A binder for this site on a SnoaL-like domain-containing protein from Actinomycetes faced a mixed chemical problem. Aromatic and aliphatic side chains lay among loops rich in aspartate, so covering the greasy surface also meant accommodating carboxylates that are costly to strip of water.

Target: MARLERVEAELALQRLAHNYCVAADGRDLPLWRSVWASEAVWETSADPDYIFTGIDAICVAVQRQWETFPVMQHGTVNQVLDIGSGSATGRCDVIIHVQLPDGGWITGGGTYEDRYERSDSGWRIGRRRVTAAFDLGPLSEVRP

Starting nanobody: EVQLVESGGGLVQAGGSLRLSCVASGIKLSNGIIAWYRQPPGNERDWVATILGRYINYADSVKGRFTVSRDNAKNTLYLQMNSLEPEDTATYYCWDYLKHIWGQGTLVTVSS

Predicted complex (target, then binder):
């Protein structure tokens, strides 16, 4: 892989991580759809009921989240990539803040383990798997 | 198949106490965002309480009188209702926010 092509791939894959968060938090369905490969798999937990296969199912699933959570904010950091020809793998850490339907708030996080695919239209997420998930509960109950 | 089954409803005098249970099957309650709702006769369902992990929140009308707890080994959510008032008369339901599943409900009648 040429050095310029590799640098462009790294920047594009970083933008995918940003766009995932921006689309989910901003309720931007066109942007959300643009993040995913057509046959992508979104594993939001190890529970099979929370594994979504195909872009249509992934779009339905995020709309379910929008119906459930008045506000979400995702942040991803610590992206590490292994870029091949036409494909890549990566990992990043995620921190989330979510407003619940009762008006309360929680903070949680985890690690995204990703597989990416390149096509004529650019790079897409082929699989995103959440691992090492955790939550902190209400901040008032967090102790030193 | 996912099911939520409420029990423990009945007739109780004002000032009394009652404990409701919600037993889940096909899902782990510890992985969910679960709520208690109630539907007074002839009215819409009202939110009562939410539990997610260690997060617990209550509607103002029941705060201090009702307590939610969970037994993960029995996959069961509890609603302890103390100092019951006639206004607490309702059918009480479990709701799973993520699965979008209601239980069948259990009737609580509080007489004066």
């Amino acid at each position: 892989m040429a050095r310029l092509e590799r640098v462009e791939a790294e920047l594009a894959l970083q933008r995918l991580a940003h766009n995932y968060c921006v689309a989910a938090d901003g309720r931007d369905l066109p942007l959300w759809r643009s993040v995913w490969a057509s046959e992508a798999v979104w594993e939001t937990s190890a529970d099979p009921d929370y594994i979504f296969t195909g872009i249509d199912a992934i779009c339905v699933a995020v709309q379910r989240q929008w119906e459930t959570f008045p506000v979400m904010q995702h942040g991803t950091v610590n992206q590490v990539l292994d870029i091949g020809s036409g494909s890549a793998t990566g990992r990043c850490d995620v921190i989330i803040h979510v407003q619940l339907p009762d008006g309360g708030w929680i903070t949680g996080g985890g690690t995204y383990e990703d597989r990416y695919e390149r096509s004529d239209s650019g790079w897409r997420i082929g699989r995103r798997r959440v691992t090492a998930a955790f939550d902190l509960g209400p901040l008032s109950e967090v102790r030193p | 198949e996912v099911q939520l089954v409420e029990s423990g409803g009945g007739l109780v005098q004002a000032g009394g106490s009652l404990r409701l249970s919600c037993v889940a099957s096909g899902i782990k309650l510890s992985n969910g965002i679960i709520a208690w709702y109630r539907q007074p006769p002839g009215n819409e369902r009202d939110w009562v309480a939410t539990i997610l992990g260690r997060y617990i929140n209550y509607a103002d009308s029941v705060k201090g009188r009702f307590t939610v707890s969970r037994d993960n080994a029995k996959n069961t959510l509890y609603l302890q209702m103390n100092s019951l008032e006639p206004e607490d008369t309702a059918t009480y339901y479990c709701w799973d926010y993520l699965k979008h599943i209601w239980g069948q409900g259990t009737l609580v009648t509080v007489s004066s």

The structures were computer predictions, and every outcome was calculated from the modelled interface rather than measured. Numbering runs sequentially along each chain, not by an antibody scheme. Swaps always refer to the binder, and each design was built on the current lead, initially the starting nanobody.

The first design tested Y55F, in CDR2, and was predicted to bind far more weakly than the current lead. Y55 had rested against the target's L100, D102, G104, I106 and P138 while hydrogen bonding to D102. With phenylalanine, no reliable binding pose emerged. Since only the hydroxyl was removed, that bond probably mattered a great deal.

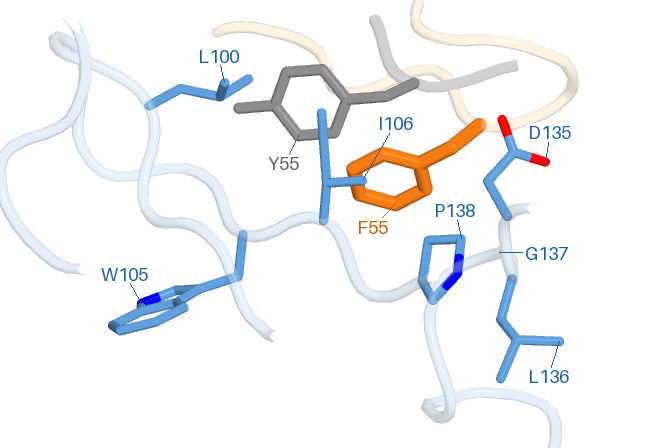
Y55F near target L100, I106 and P138, with the old side chain gray, the new one orange and target residues blue. The close-ups each come from a single predicted structure, whose polar contacts are dashed; only those that persist from model to model count as bonds in the text.

With K99F in CDR3, predicted affinity fell. Lysine had touched the target's D49 and Y50 and formed a salt bridge with D49, whereas phenylalanine kept only Y50. New contacts elsewhere with target T68 and E67 apparently could not repay the lost charge pair and a lost hydrogen bond from binder R54.

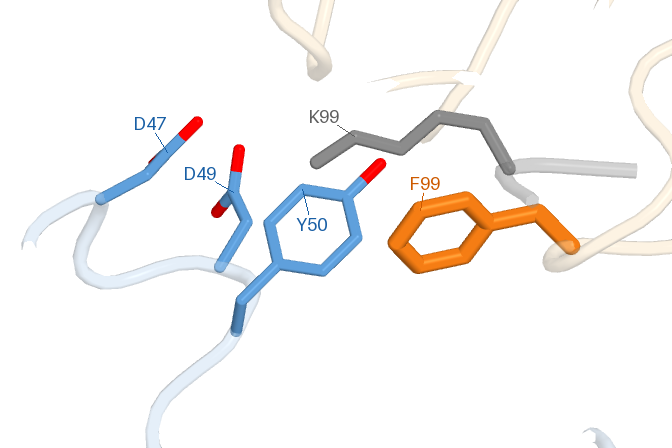
K99F beside target D47, D49 and Y50.

Judged against the current lead, the Y55S variant had a far looser predicted hold, and it could not be placed with confidence. Serine retained a hydroxyl, but was presumably too short to reach target D102 or cover L100 and I106 as the ring had.

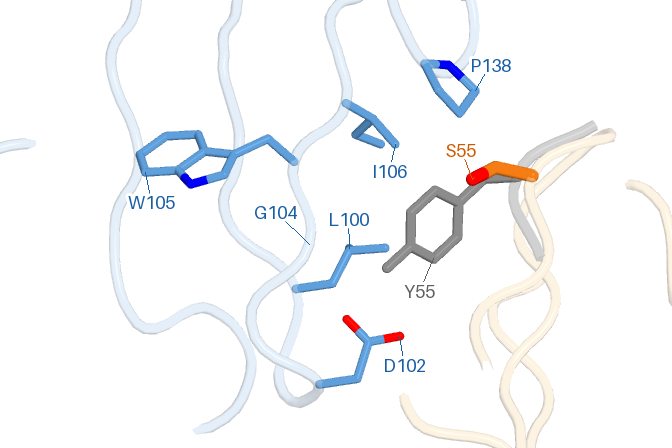
Y55S laid onto the earlier design's pose, near target L100, D102 and I106.

Making T50A, also in CDR2, left the current lead much the better predicted binder. T50 had hydrogen bonded to target D102, which an alanine side chain cannot do, and the model found no dependable pose. That aspartate seemed to need more than one partner.

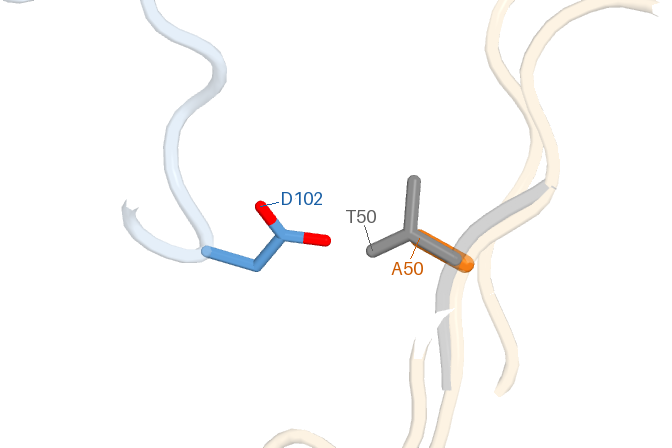
T50A laid onto the earlier design's pose, beside target D102.

In silico, I33V in CDR1 raised affinity, and this design became the current lead. Isoleucine had touched only the target's F69, while valine reached T68, F69 and P101. Binder N31 also gained a backbone hydrogen bond to target Y50, though a few other contacts disappeared. Losing one carbon may have let the surfaces settle closer together.

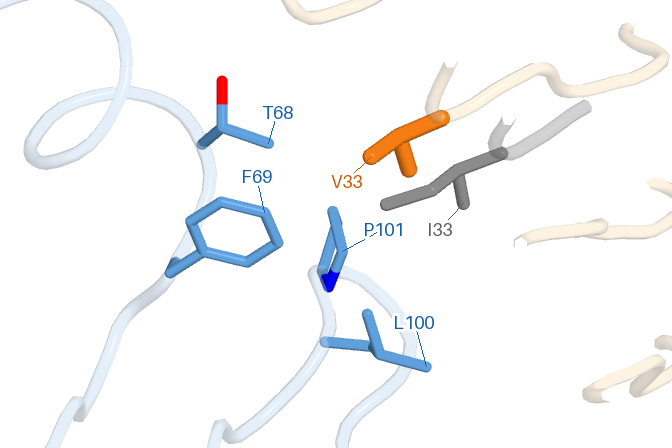
I33V among target T68, F69 and P101.

The next design tested Y97F in CDR3 and was predicted to bind more weakly than the current lead. Both rings lay against the target's T68 and P101, and F97 even added a backbone hydrogen bond to T68. The contacts did not explain the decline.

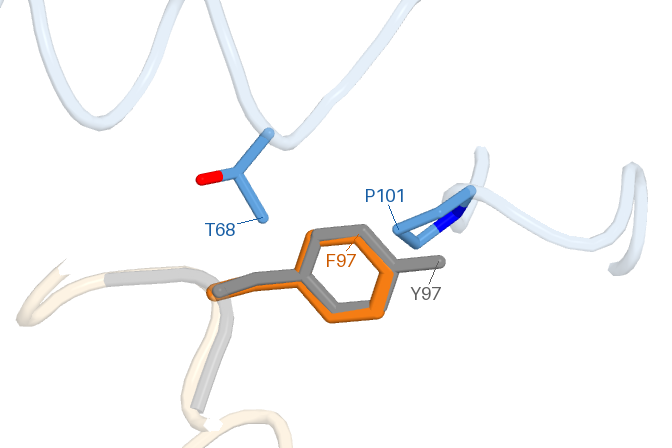
Y97F against target T68 and P101.

With T50Y, predicted affinity fell sharply. The threonine's hydrogen bond to target D102 gave way to a model with no trustworthy pose. Tyrosine has a hydroxyl too, but its bulk and reach probably did not fit the spacing.

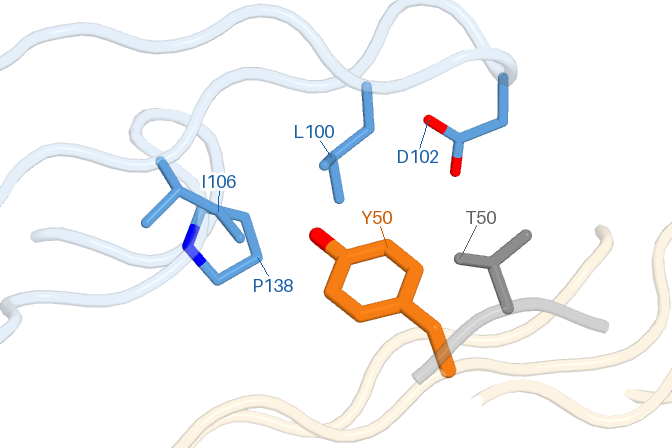
T50Y near target L100, D102 and I106.

Judged against the current lead, the variant combining Y97R and L98N had a far looser predicted hold. Y97 had covered target T68 and P101, and L98 had touched Q65 and T68, but the variant's binding position was left uncertain. Making both CDR3 residues strongly polar plausibly spoiled their packing, although neither swap could be blamed individually.

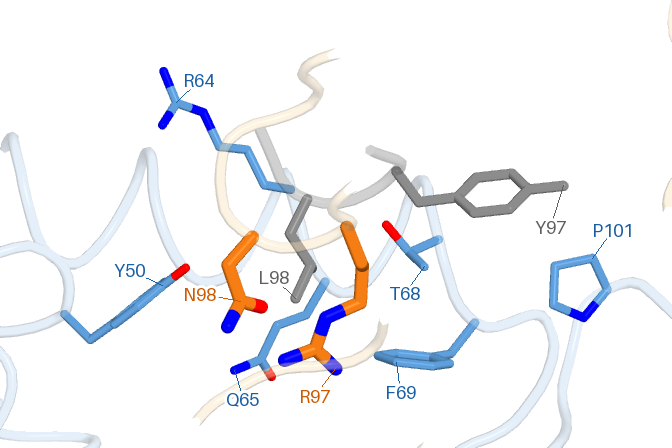
Y97R and L98N near target Q65, T68 and P101.

Making L98F and H100R together produced a design predicted to outperform the current lead, and both swaps were carried forward. Binder position 98 traded target Q65 and T68 for Y50, F52 and R64, putting a ring among other aromatics. Binder H100 had touched and hydrogen bonded to target R64. Arginine kept the touch, lost the bond and formed a salt bridge with target E67, at the price of a positive charge close to R64. Either swap could have supplied the gain.

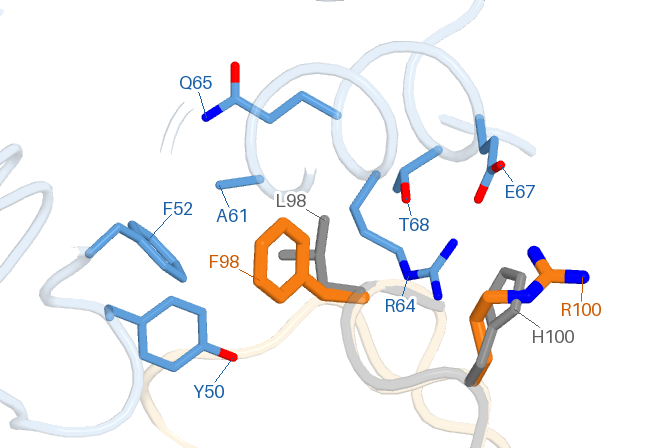
L98F and H100R near target Y50, F52, R64 and E67.

In silico, V33L with R100H left affinity about the same, so the current lead stayed. Leucine touched target P101 in place of valine's T68 and F69. Histidine still met target R64, shedding both the E67 salt bridge and the like-charge encounter. Meanwhile binder F98 moved from target F52 and R64 toward F69, and binder K99 gained a salt bridge with D49. Gains and losses may have cancelled, so the separate worth of R100 remained unclear.

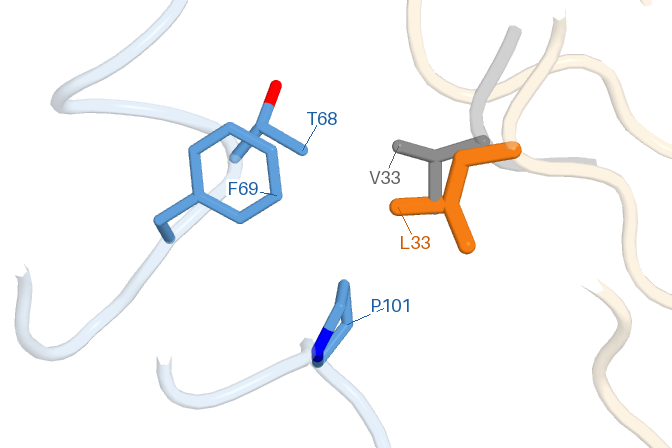
V33L near target T68, F69 and P101.

Another design tested T50Y, now on the updated lead, and was predicted to bind far more weakly. Threonine had both touched and hydrogen bonded to target D102, and tyrosine again yielded no credible pose. The CDR3 changes had evidently not helped it fit.

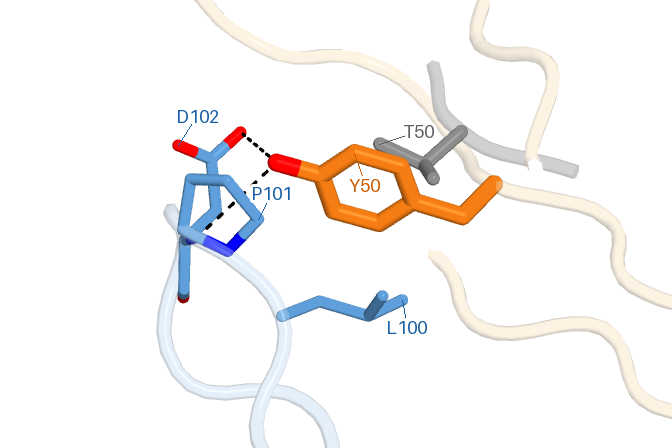
T50Y near target L100, P101 and D102.

With L52R in CDR2, predicted affinity dropped steeply. Leucine had leaned on target I106, while arginine touched L100 and I106 and made a salt bridge to D135. That looked richer on paper, but partly burying a charge against hydrophobic side chains may have cost more than the bridge returned.

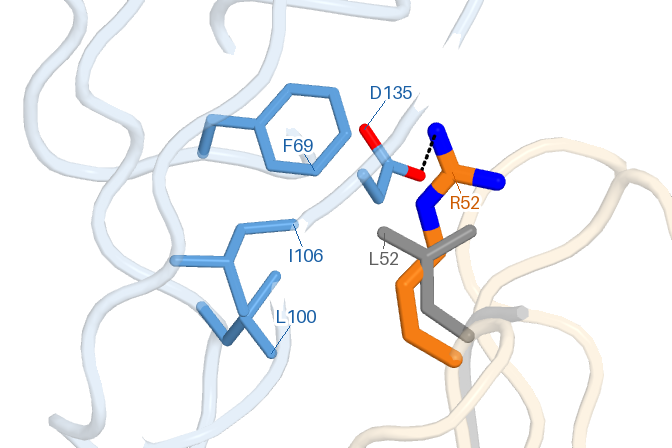
L52R among target L100, I106 and D135.

Judged against the current lead, the N57D variant had a far looser predicted hold. This CDR2 asparagine had touched and hydrogen bonded to target D102. Aspartate, almost identical in shape, instead brought negative charge near target D102 and E141, and binder Y55 lost its packing against D102 and G104. Repulsion was the likely cause.

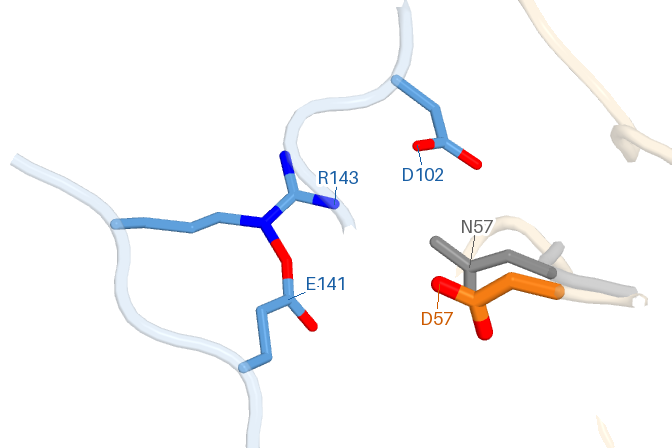
N57D near target D102, E141 and R143.

Making Y55Q left the current lead the better predicted binder by a wide margin, and the variant had no convincing pose. Glutamine can donate a hydrogen bond, but lacks the flat ring that had covered target L100, G104 and I106. With the phenylalanine and serine results, this suggested that ring and hydroxyl were needed together.

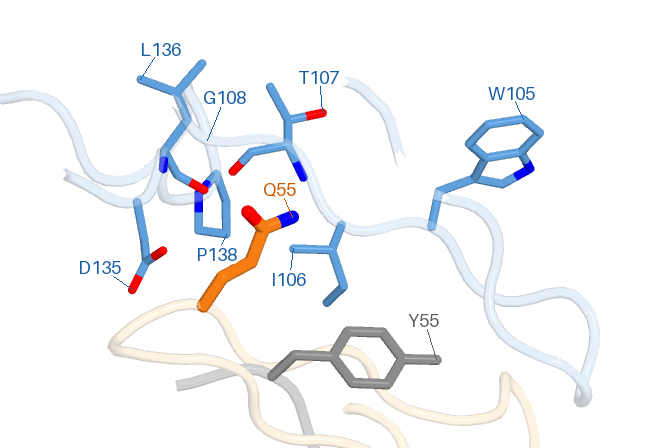
Y55Q near target W105, I106 and P138.

In silico, K28S in CDR1 raised affinity, and the design took over as the current lead. Lysine had only grazed the target's D47 and D49, whereas S28 made a backbone hydrogen bond to D49. Binder V33 gained target P101 and F98 gained Q65, while binder N31 lost contacts with D47 and Y50. The shorter side chain perhaps let the loop's main chain approach more closely.

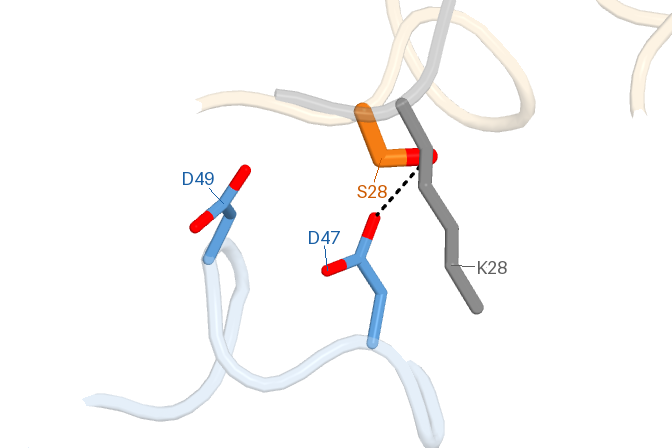
K28S beside target D47 and D49.

The design testing R54S, in CDR2, was predicted to bind about as strongly as the current lead and was not kept. Arginine had touched target D135, formed a salt bridge with it and hydrogen bonded to the backbone of D135 and L136. Serine simply hydrogen bonded to D135, so the arginine's elaborate contacts apparently brought little net benefit.

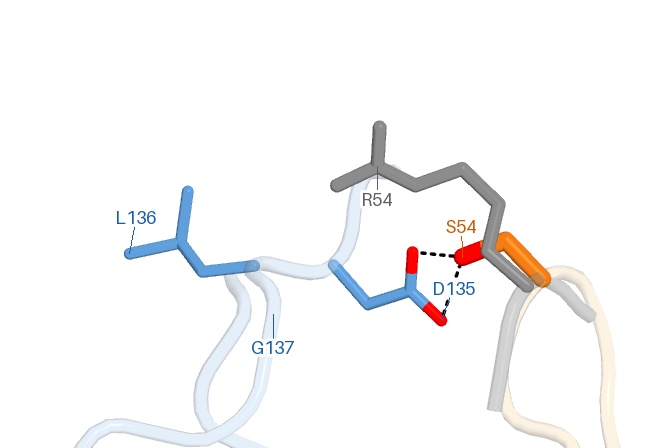
R54S near target D135, L136 and G137.

With Y97F on this later lead, predicted affinity held roughly steady, and tyrosine stayed. The ring still covered target T68 and P101, although binder R54 lost its salt bridge and F98 its contact with target Q65. Removing the hydroxyl had thus been unfavorable in one background and neutral in another, for no reason clear from the contacts.

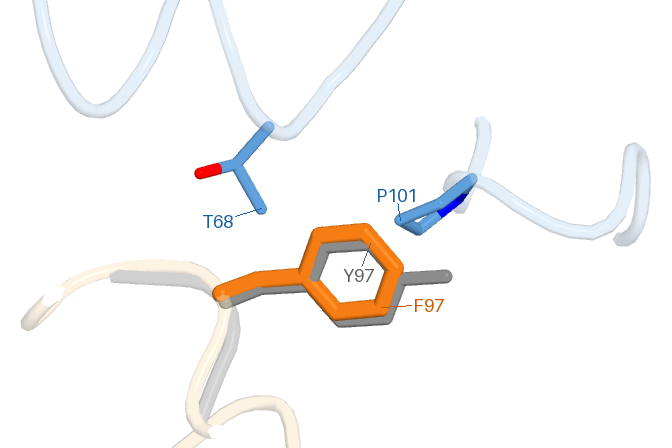
Y97F beside target T68 and P101.

Judged against the current lead, the G53R variant had a firmer predicted hold, and the swap was kept. This CDR2 glycine had scarcely reached target D135. Arginine formed a salt bridge with it, while neighboring binder R54 lost its own. Because the bridge merely changed hands, better geometry from position 53 was a possible but unproven explanation.

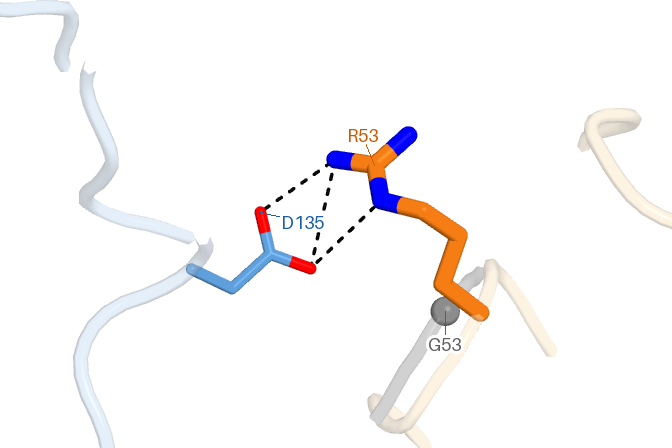
G53R beside target D135.

That design was the best overall, carrying K28S, I33V, G53R, L98F and H100R. It had a confidently modelled interface and was predicted to bind far better than the starting nanobody.

Final nanobody: EVQLVESGGGLVQAGGSLRLSCVASGISLSNGVIAWYRQPPGNERDWVATILRRYINYADSVKGRFTVSRDNAKNTLYLQMNSLEPEDTATYYCWDYFKRIWGQGTLVTVSS

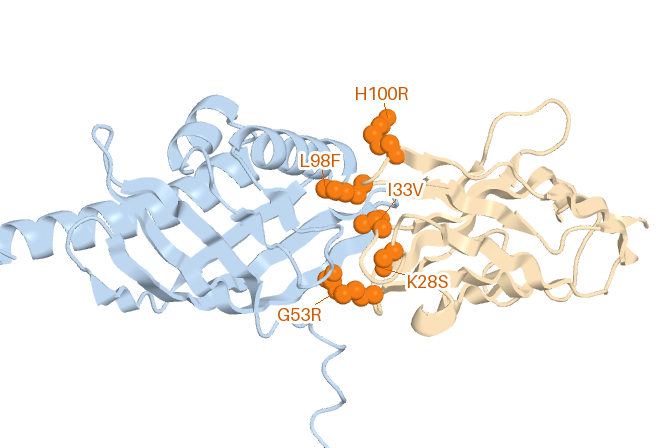
The final complex, with the target pale blue, the binder pale orange and side chains differing from the start shown as orange spheres.

Above all, the predictions favored surrounding target D102 with neutral hydrogen bond donors of the right size: binder T50, Y55 and N57, with framework W47 packed alongside. The neighboring target L100 and I106 suited the ring of Y55 and a hydrophobic leucine at binder 52. Around target T68, F69 and P101, the models preferred valine to isoleucine at binder 33 and retained an aromatic at 97. Binder F98 fitted against target Y50 and F52, though its benefit was seen only together with R100.

Positive charge was favored at binder 99, facing target D49, and at 53, facing D135, while serine sufficed at 54 and beat lysine at 28. The predictions argued against shrinking or enlarging binder T50, stripping the ring or hydroxyl from Y55, placing an acid beside target D102, putting arginine at binder 52, or making 97 and 98 strongly polar together.